A tyrosine, the only one at this binding site, sits on a strand of PurS, a subunit of phosphoribosylformylglycinamidine synthase from Methanobacteriales. Our binder, a nanobody, meets this strand and a neighbouring, glutamate-rich helix. All structures and binding outcomes here come from computation, not measurement.

Target: MKFMVEVRIRLKKGMLNPEAATIERALALLGYEVEDTDTTDVITFTMDEDSLEAVEREVEDMCQRLLCNPVIHDYDVSINEMEG

Starting nanobody: QVQLVESGGGLVQTGDSLRLSCAASGRSISDYNLGWFRQAPGKERELVAAISSNGRITYYADFAKGRFTISRDNAKNMLYLRMSSLKPEDTAVYYCAADSADLLTRDVEEYEYWGQGTQVTVSS

Folding the sequences together gives this model.
């Protein structure tokens, strides 16, 4: 079975986000007033696995070992079965 | 033992949105993976969407992608399904279900607790 996976990664609440702060300041200089600027990394891929359980296990391992730093990041995973 | 009660179903028109709710009692839903299933007349009960106990992982059936959003509020002991861009094909009885396993599953037989269902009818 083929699955589409979306991993959304952001800094935990309370962590400074220098990229977002820089963007917000630059927008203000251009005359755009915005609030609560944040950034989210979105990583998408497909997997061919026998079950949803296999996808879930493997994606969690990817997040813990490579895609994220669990100390500073929060992440969410959305999984869709790709059929017909 | 957890008891589940769905609400929010009804008759709507093609293109409408609808939000289903599932109220849990007896135990905290924080111990359970939760799912929304549906069953149209003459068809087998099928998974619409599932969400892990901590809310971090969600799964959607292909027909639900981009149109439906599953969410949970463990503090209020509630599960939700927001359905948008509804089609006549979405007409079914929708069920809330709970499973105590570690991992999400799409298998109907693995879900231990079920609500009574709420009817959603989408007219053309």
């Amino acid at each position: 079975m083929k699955f589409m996976v979306e991993v959304r990664i952001r800094l935990k609440k309370g962590m400074l986000n220098p990229e977002a702060a820089t963007i917000e300041r630059a927008l203000a200089l251009l005359g755009y007033e915005v609030e609560d600027t944040d950034t989210t990394d979105v990583i998408t891929f497909t997997m061919d696995e026998d079950s949803l359980e296999a996808v879930e296990r493997e994606v969690e391992d990817m997040c813990q070992r490579l895609l994220c730093n669990p100390v500073i990041h929060d992440y969410d995973v959305s999984i869709n079965e790709m059929e017909g | 033992q957890v008891q589940l009660v769905e609400s929010g179903g009804g008759l709507v028109q093609t293109g409408d949105s609808l939000r289903l709710s599932c109220a849990a009692s007896g135990r905290s839903i924080s111990d359970y993976n939760l799912g929304w299933f549906r069953q149209a007349p003459g068809k087998e009960r099928e998974l619409v969407a599932a969400i892990s106990s901590n809310g971090r992982i969600t799964y959607y059936a292909d027909f639900a992608k981009g149109r439906f959003t599953i969410s949970r509020d463990n503090a209020k002991n509630m599960l939700y399904l927001r359905m948008s861009s509804l089609k006549p094909e979405d007409t079914a009885v929708y069920y809330c279900a709970a499973d105590s396993a570690d991992l999400l599953t799409r298998d109907v037989e693995e879900y231990e607790y079920w609500g009574q269902g709420t009817q959603v009818t989408v007219s053309s």

Numbering is sequential along each chain, not by an antibody scheme. Each candidate changes the baseline, the best nanobody so far.

## Candidate 1: CDR2 and CDR3

We begin with Thr58Phe, Tyr59Trp and Arg106Pro. Thr58 pairs backbones with target Val77 and Ile79. Tyr59 rests on target Phe3, Leu52 and Ile79 and hydrogen-bonds to Glu81, which also forms a salt bridge with binder Arg106. The prediction: probably a far worse binder. No reliable pose emerges, so contacts cannot explain it.

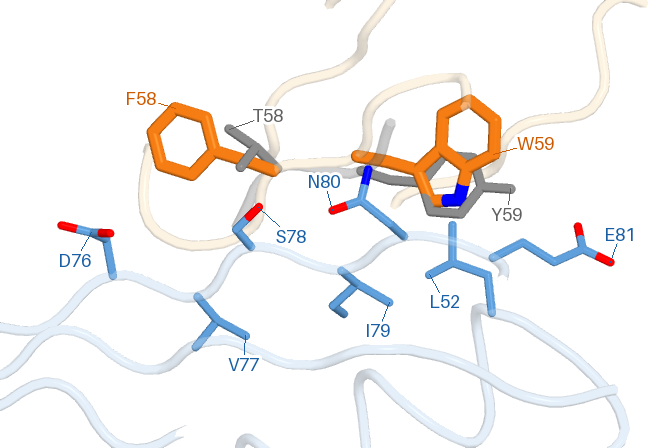
Tyr59Trp and Thr58Phe near target Val77, Ile79 and Glu81, with old side chains gray, new ones orange and target residues blue. Only one of the repeated predictions is pictured each time, with dashes for its possible hydrogen bonds; the description keeps to bonds found in a majority of the models.

## Candidate 2: polar replacements

Next come Gly55Asn, Tyr59Asn and Leu103Lys. Gly55 grazes target Asp76, Tyr59 reaches target Glu81, and Leu103 lies against the helix at Glu53 and Glu56. Predicted affinity stands far below the baseline's. The pose is too uncertain to interpret.

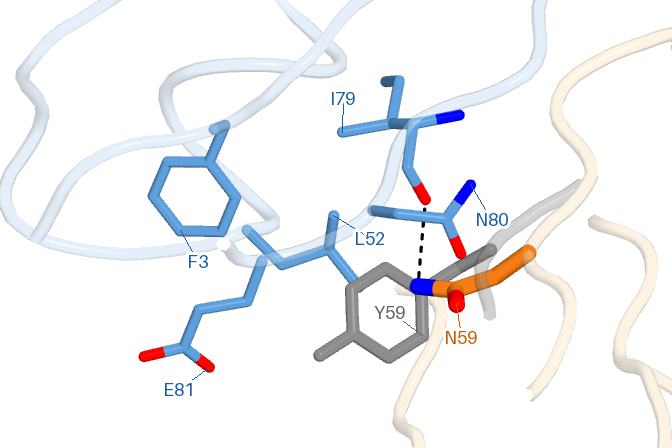
Tyr59Asn near target Leu52, Ile79 and Glu81.

## Candidate 3: along CDR3

Of the residues changed by Ser100Asp, Thr105Ile and Asp107Ser, only Thr105 has a steady contact, a hydrogen bond to target Glu53. Together, the changes push predicted binding downward. None of the replacements holds a contact, and binder Ile57 leaves target Val77. The lost hydrogen bond may contribute, but is not tested alone.

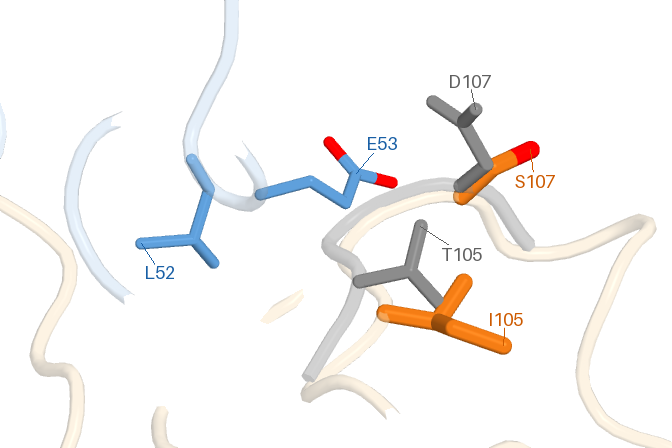
Thr105Ile and Asp107Ser near target Leu52 and Glu53.

## Candidate 4: position 104

Leu104Asn replaces a leucine that leans on target Glu56 and hydrogen-bonds to it through the backbone. The modelled variant looks like a worse binder. Asparagine keeps these contacts and adds a hydrogen bond, which perhaps fails to repay the cost of stripping water from its amide.

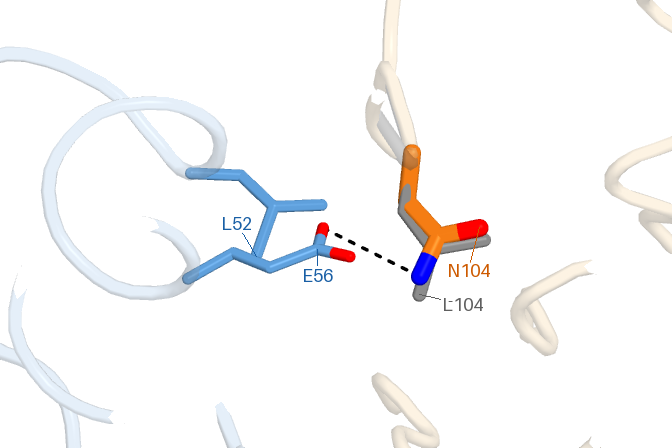
Leu104Asn beside target Leu52 and Glu56.

## Candidate 5: an acid at 103

Leu103Asp puts a negative charge where leucine touches target Glu53 and Glu56. The prediction: probably a worse binder. Aspartate forms a salt bridge with target Arg57 but sits near the like-charged Glu56, which binder Leu104 no longer packs against. Repulsion and lost nonpolar contact may outweigh the bridge.

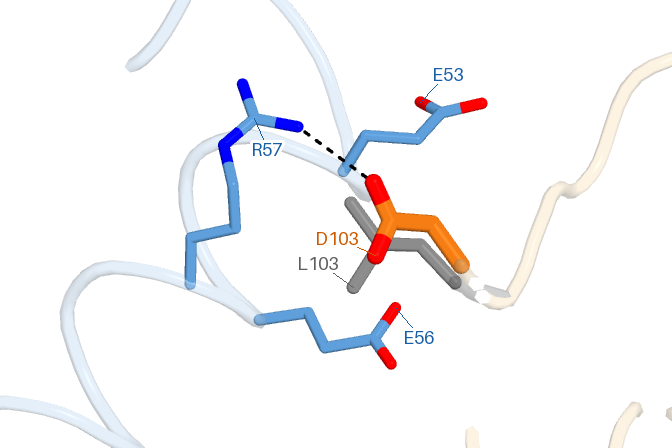
Leu103Asp among target Glu53, Glu56 and Arg57.

## Candidate 6: a base at 103

Leu103Lys offers the opposite charge to the same target glutamates. Computed affinity stands below the baseline's. Lysine touches both without forming a salt bridge, while binder Ile57 and Leu104 lose packing. Since both charges fare worse, this spot likely prefers a nonpolar group against the glutamates' carbon stems.

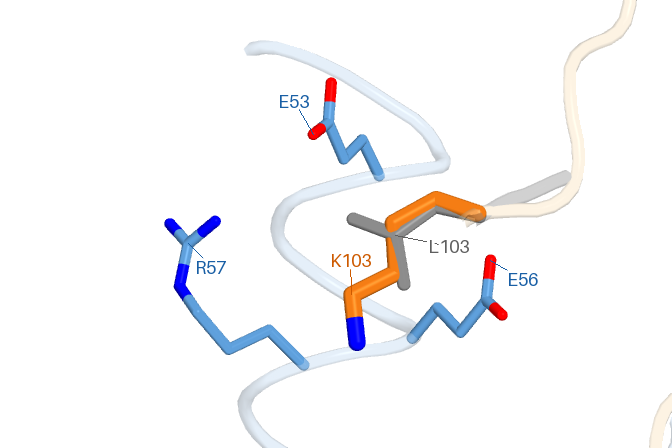
Leu103Lys among target Glu53, Glu56 and Arg57.

## Candidate 7: position 52

Ser52Thr adds a methyl to a CDR2 residue with no steady target contact. This pushes predicted binding upward, and Thr52 joins the baseline. It only brushes target Glu56, and binder Tyr59 loses target Phe3, so the contacts leave the gain unexplained.

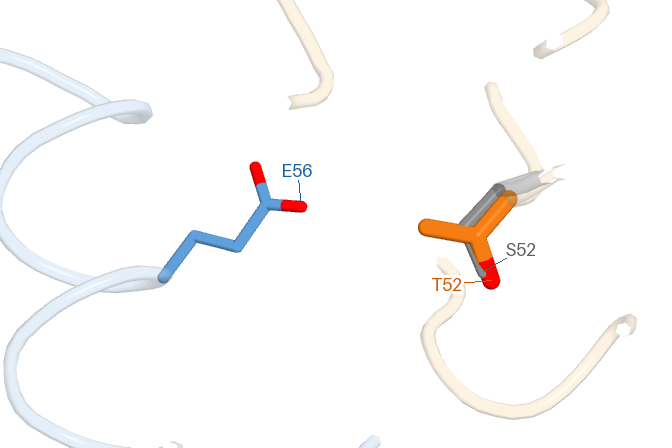
Ser52Thr near target Glu56.

## Candidate 8: the CDR2 strand

Consider Ile57Leu, Thr58Asn and Tyr59Ile. Ile57 contacts target Glu56, Val77 and Ile79, Thr58 pairs with the target strand, and Tyr59 bonds to target Glu81. The modelled variant looks like a far worse binder. Without a dependable pose, we cannot assign a cause.

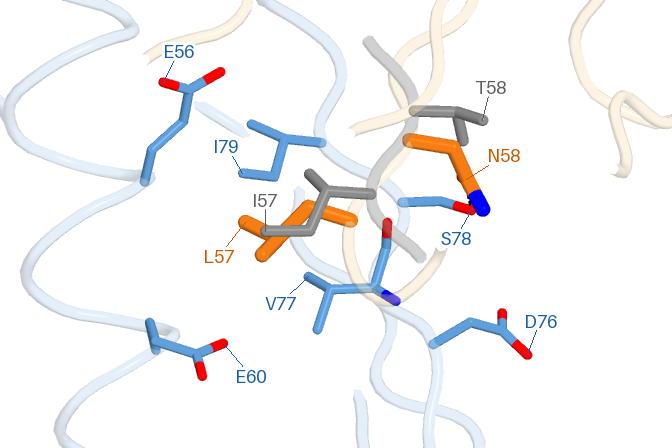
Thr58Asn and Ile57Leu near target Glu56, Val77 and Ile79.

## Candidate 9: a ring at 57

Ile57Phe enlarges the side chain lying between the target's helix (Glu56) and strand (Val77, Ile79). The prediction: probably a better binder, so Phe57 is carried forward. The ring keeps those partners and also reaches target Val59 and Glu60, likely filling the groove more completely. Binder Arg56 gains a hydrogen bond to target Tyr75.

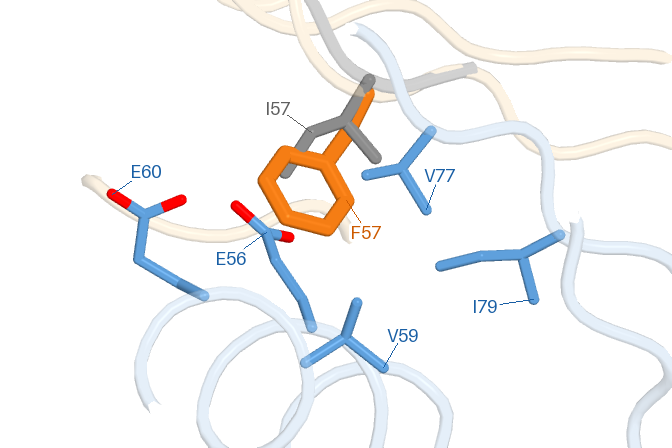
Ile57Phe among target Glu56, Val59, Glu60, Val77 and Ile79.

## Candidate 10: position 58

Thr58Ser removes a methyl from the residue pairing with target Val77 and Ile79. Predicted affinity stands below the baseline's. Backbone pairing survives, but the side-chain hydrogen bond to the Val77 backbone disappears. Threonine's branching probably favors the strand shape and orients its hydroxyl.

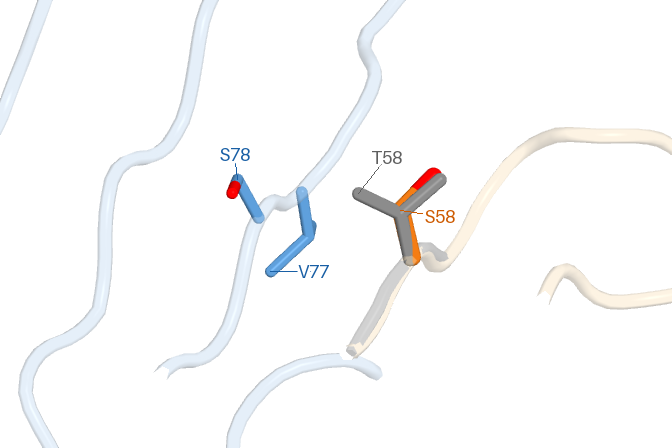
Thr58Ser beside target Val77 and Ser78.

## Candidate 11: positions 52, 59 and 104

Take Thr52Ser, Tyr59Asp and Leu104Ile. Thr52 skims target Glu56, Tyr59 spans target Leu52, Ile79 and Glu81, and Leu104 meets target Leu52 and Glu56. These changes push computed binding sharply downward. Ser52 and Ile104 keep their predecessors' contacts, but Asp59 retains only target Leu52, and binder Tyr60 loses its backbone bond to Glu81. Losing the ring plausibly hurts, as may undoing Ser52Thr.

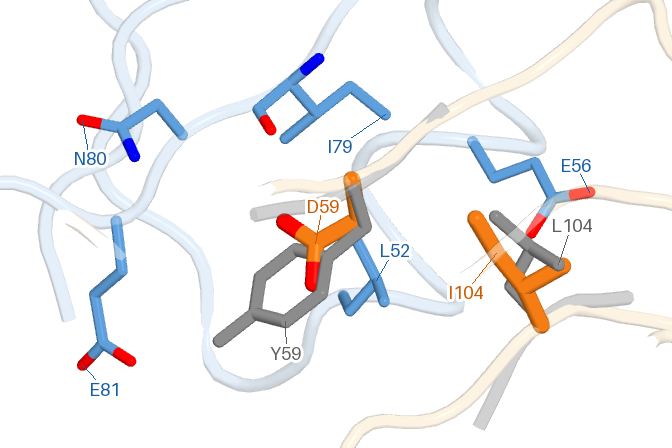
Tyr59Asp and Leu104Ile near target Leu52, Glu56 and Glu81.

## Candidate 12: positions 56 to 58

Now come Arg56Tyr, Phe57Leu and Thr58Gln. Arg56 holds target Tyr75, Phe57 occupies the groove, and Thr58 pairs with the target strand. The modelled variant looks like a far worse binder. Its placement is too uncertain to show why.

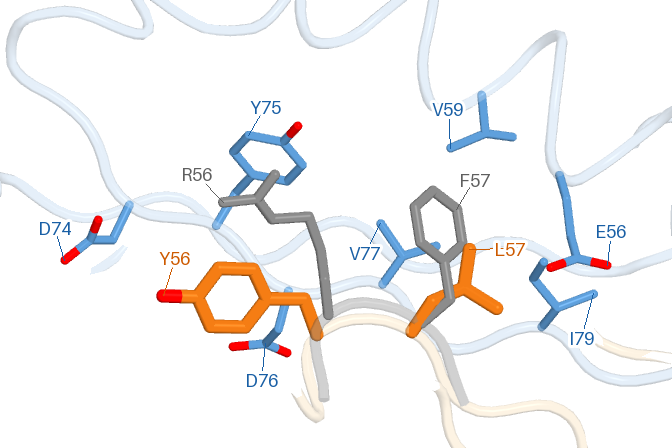
Phe57Leu and Arg56Tyr near target Glu56, Tyr75 and Val77.

## Candidate 13: a hydroxyl and two aspartates

Phe57Tyr comes with Asp99Ser and Asp102Pro. Phe57 sits in the groove beside target Glu60, Asp99 has no steady contact, and Asp102 grazes target Glu56. The prediction: probably a better binder, and all three changes enter the baseline. Tyr57 gives up target Ile79 but hydrogen-bonds to Glu60's side chain and backbone, while Ser99 and Pro102 add no contacts. The new bonds may help, as may shedding negative charge near an acidic target; we cannot separate the effects.

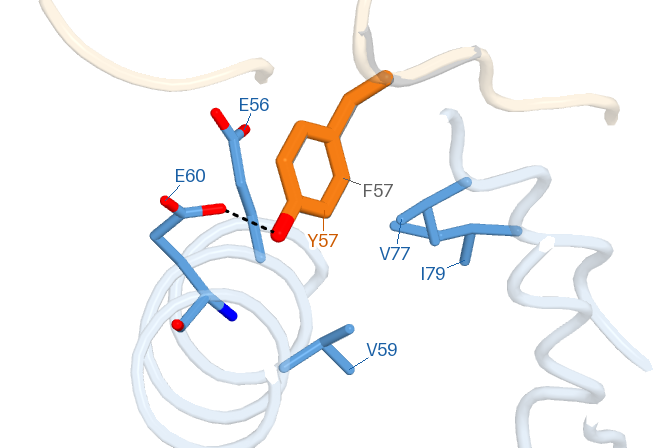
Phe57Tyr among target Glu56, Val59, Glu60 and Val77.

## Candidate 14: moving arginines

Leu103Arg, Leu104Arg and Arg106Leu alter the leucines on the target helix and the arginine paired with target Glu81. Predicted affinity stands far below the baseline's. Arg104 forms a salt bridge with target Glu56 but loses its backbone bond and its contact with target Leu52. Arg103 touches only target Glu53, and Leu106 cannot bridge to Glu81. The new charge pairing apparently cannot cover these losses.

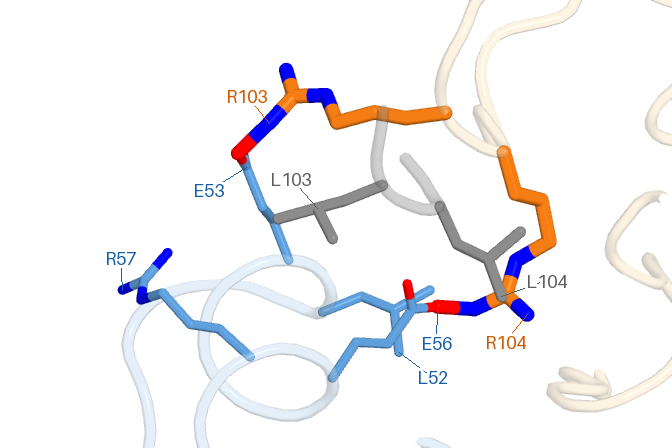
Leu104Arg and Leu103Arg near target Leu52, Glu53 and Glu56.

## Candidate 15: positions 57, 59 and 104

Tyr57His, Tyr59Arg and Leu104Phe replace residues bonded to target Glu60, Glu81 and Glu56, respectively. This combination pushes predicted binding steeply downward. No trustworthy pose results, leaving the cause open.

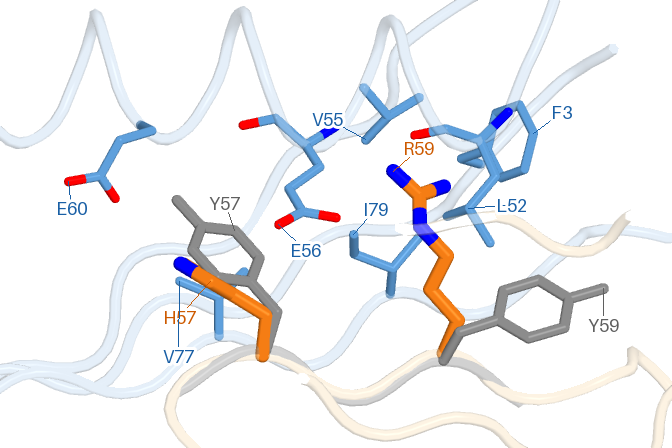
Tyr57His and Tyr59Arg, with the variant laid onto the earlier design's pose, near target Leu52, Glu60 and Ile79.

## Candidate 16: an amide at 59

Tyr59Asn, now alone, removes the ring that touches target Leu52 and hydrogen-bonds to Glu81. The modelled variant looks like a far worse binder. Asparagine still meets Leu52 but bonds to the target's Ile79 backbone instead, and binder Tyr60 loses its pairing with Ile79 and Glu81. The short side chain seems to disturb the strand pairing.

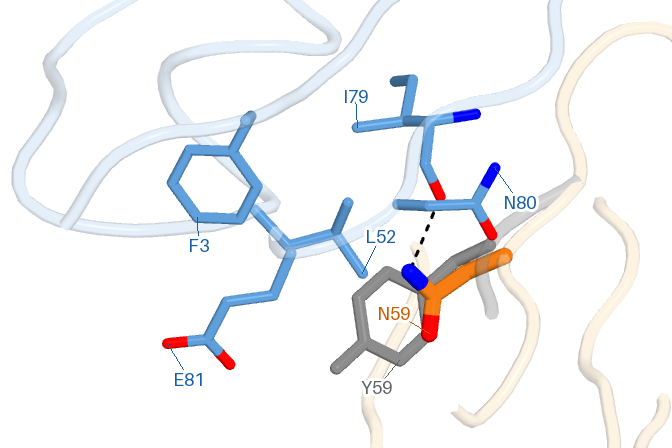
Tyr59Asn near target Leu52, Ile79 and Glu81.

## Candidate 17: an indole at 59

Tyr59Trp, also alone, puts a larger ring where tyrosine meets target Leu52 and Glu81. The prediction: probably a worse binder. Tryptophan covers both, plus Ile79, but loses the Glu81 hydrogen bond. Its smaller penalty than asparagine's suggests that both ring and hydroxyl matter.

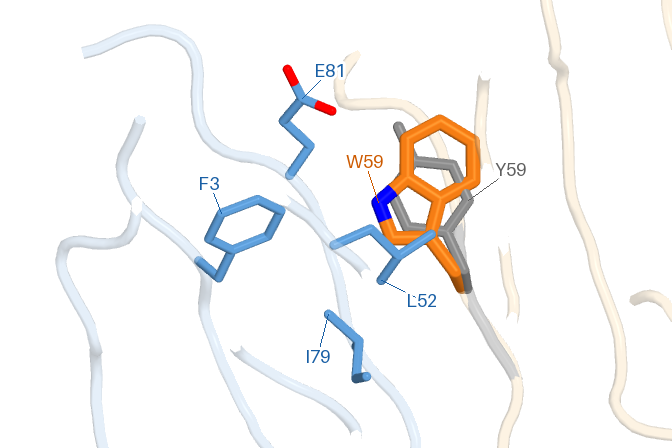
Tyr59Trp near target Leu52, Ile79 and Glu81.

## What the predictions favor

The best design is candidate 13, carrying Ser52Thr, Ile57Tyr, Asp99Ser and Asp102Pro relative to the start. It is predicted to bind far better than the starting nanobody, with a confidently modelled interface.

Final nanobody: QVQLVESGGGLVQTGDSLRLSCAASGRSISDYNLGWFRQAPGKERELVAAITSNGRYTYYADFAKGRFTISRDNAKNMLYLRMSSLKPEDTAVYYCAASSAPLLTRDVEEYEYWGQGTQVTVSS

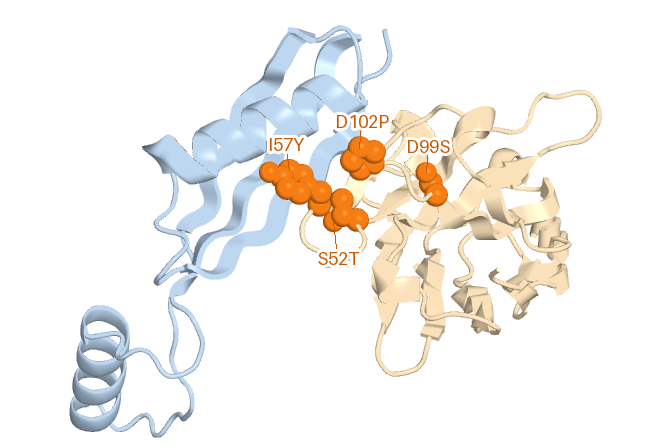
The whole final complex, with the target pale blue, the binder pale orange and side chains that differ from the start as orange spheres.

The predictions favor a binder that pairs its backbone with target Val77, Ile79 and Glu81, using threonine at binder position 58, with Arg56 against target Tyr75. Position 57 wants an aromatic ring between helix and strand, and the best design's tyrosine also bonds to target Glu60. Position 59 wants tyrosine, reaching target Leu52 and Glu81. Threonine beats serine at binder position 52, for unclear reasons.

Along the helix, the predictions favor leucines at binder positions 103 and 104. Thr105 and Arg106 supply polar contacts to target Glu53 and Glu81, though neither is tested alone. Avoid shrinking Tyr59, rewriting the CDR2 strand wholesale, or trading the leucines for polar or charged side chains, even where these gain a hydrogen bond or salt bridge.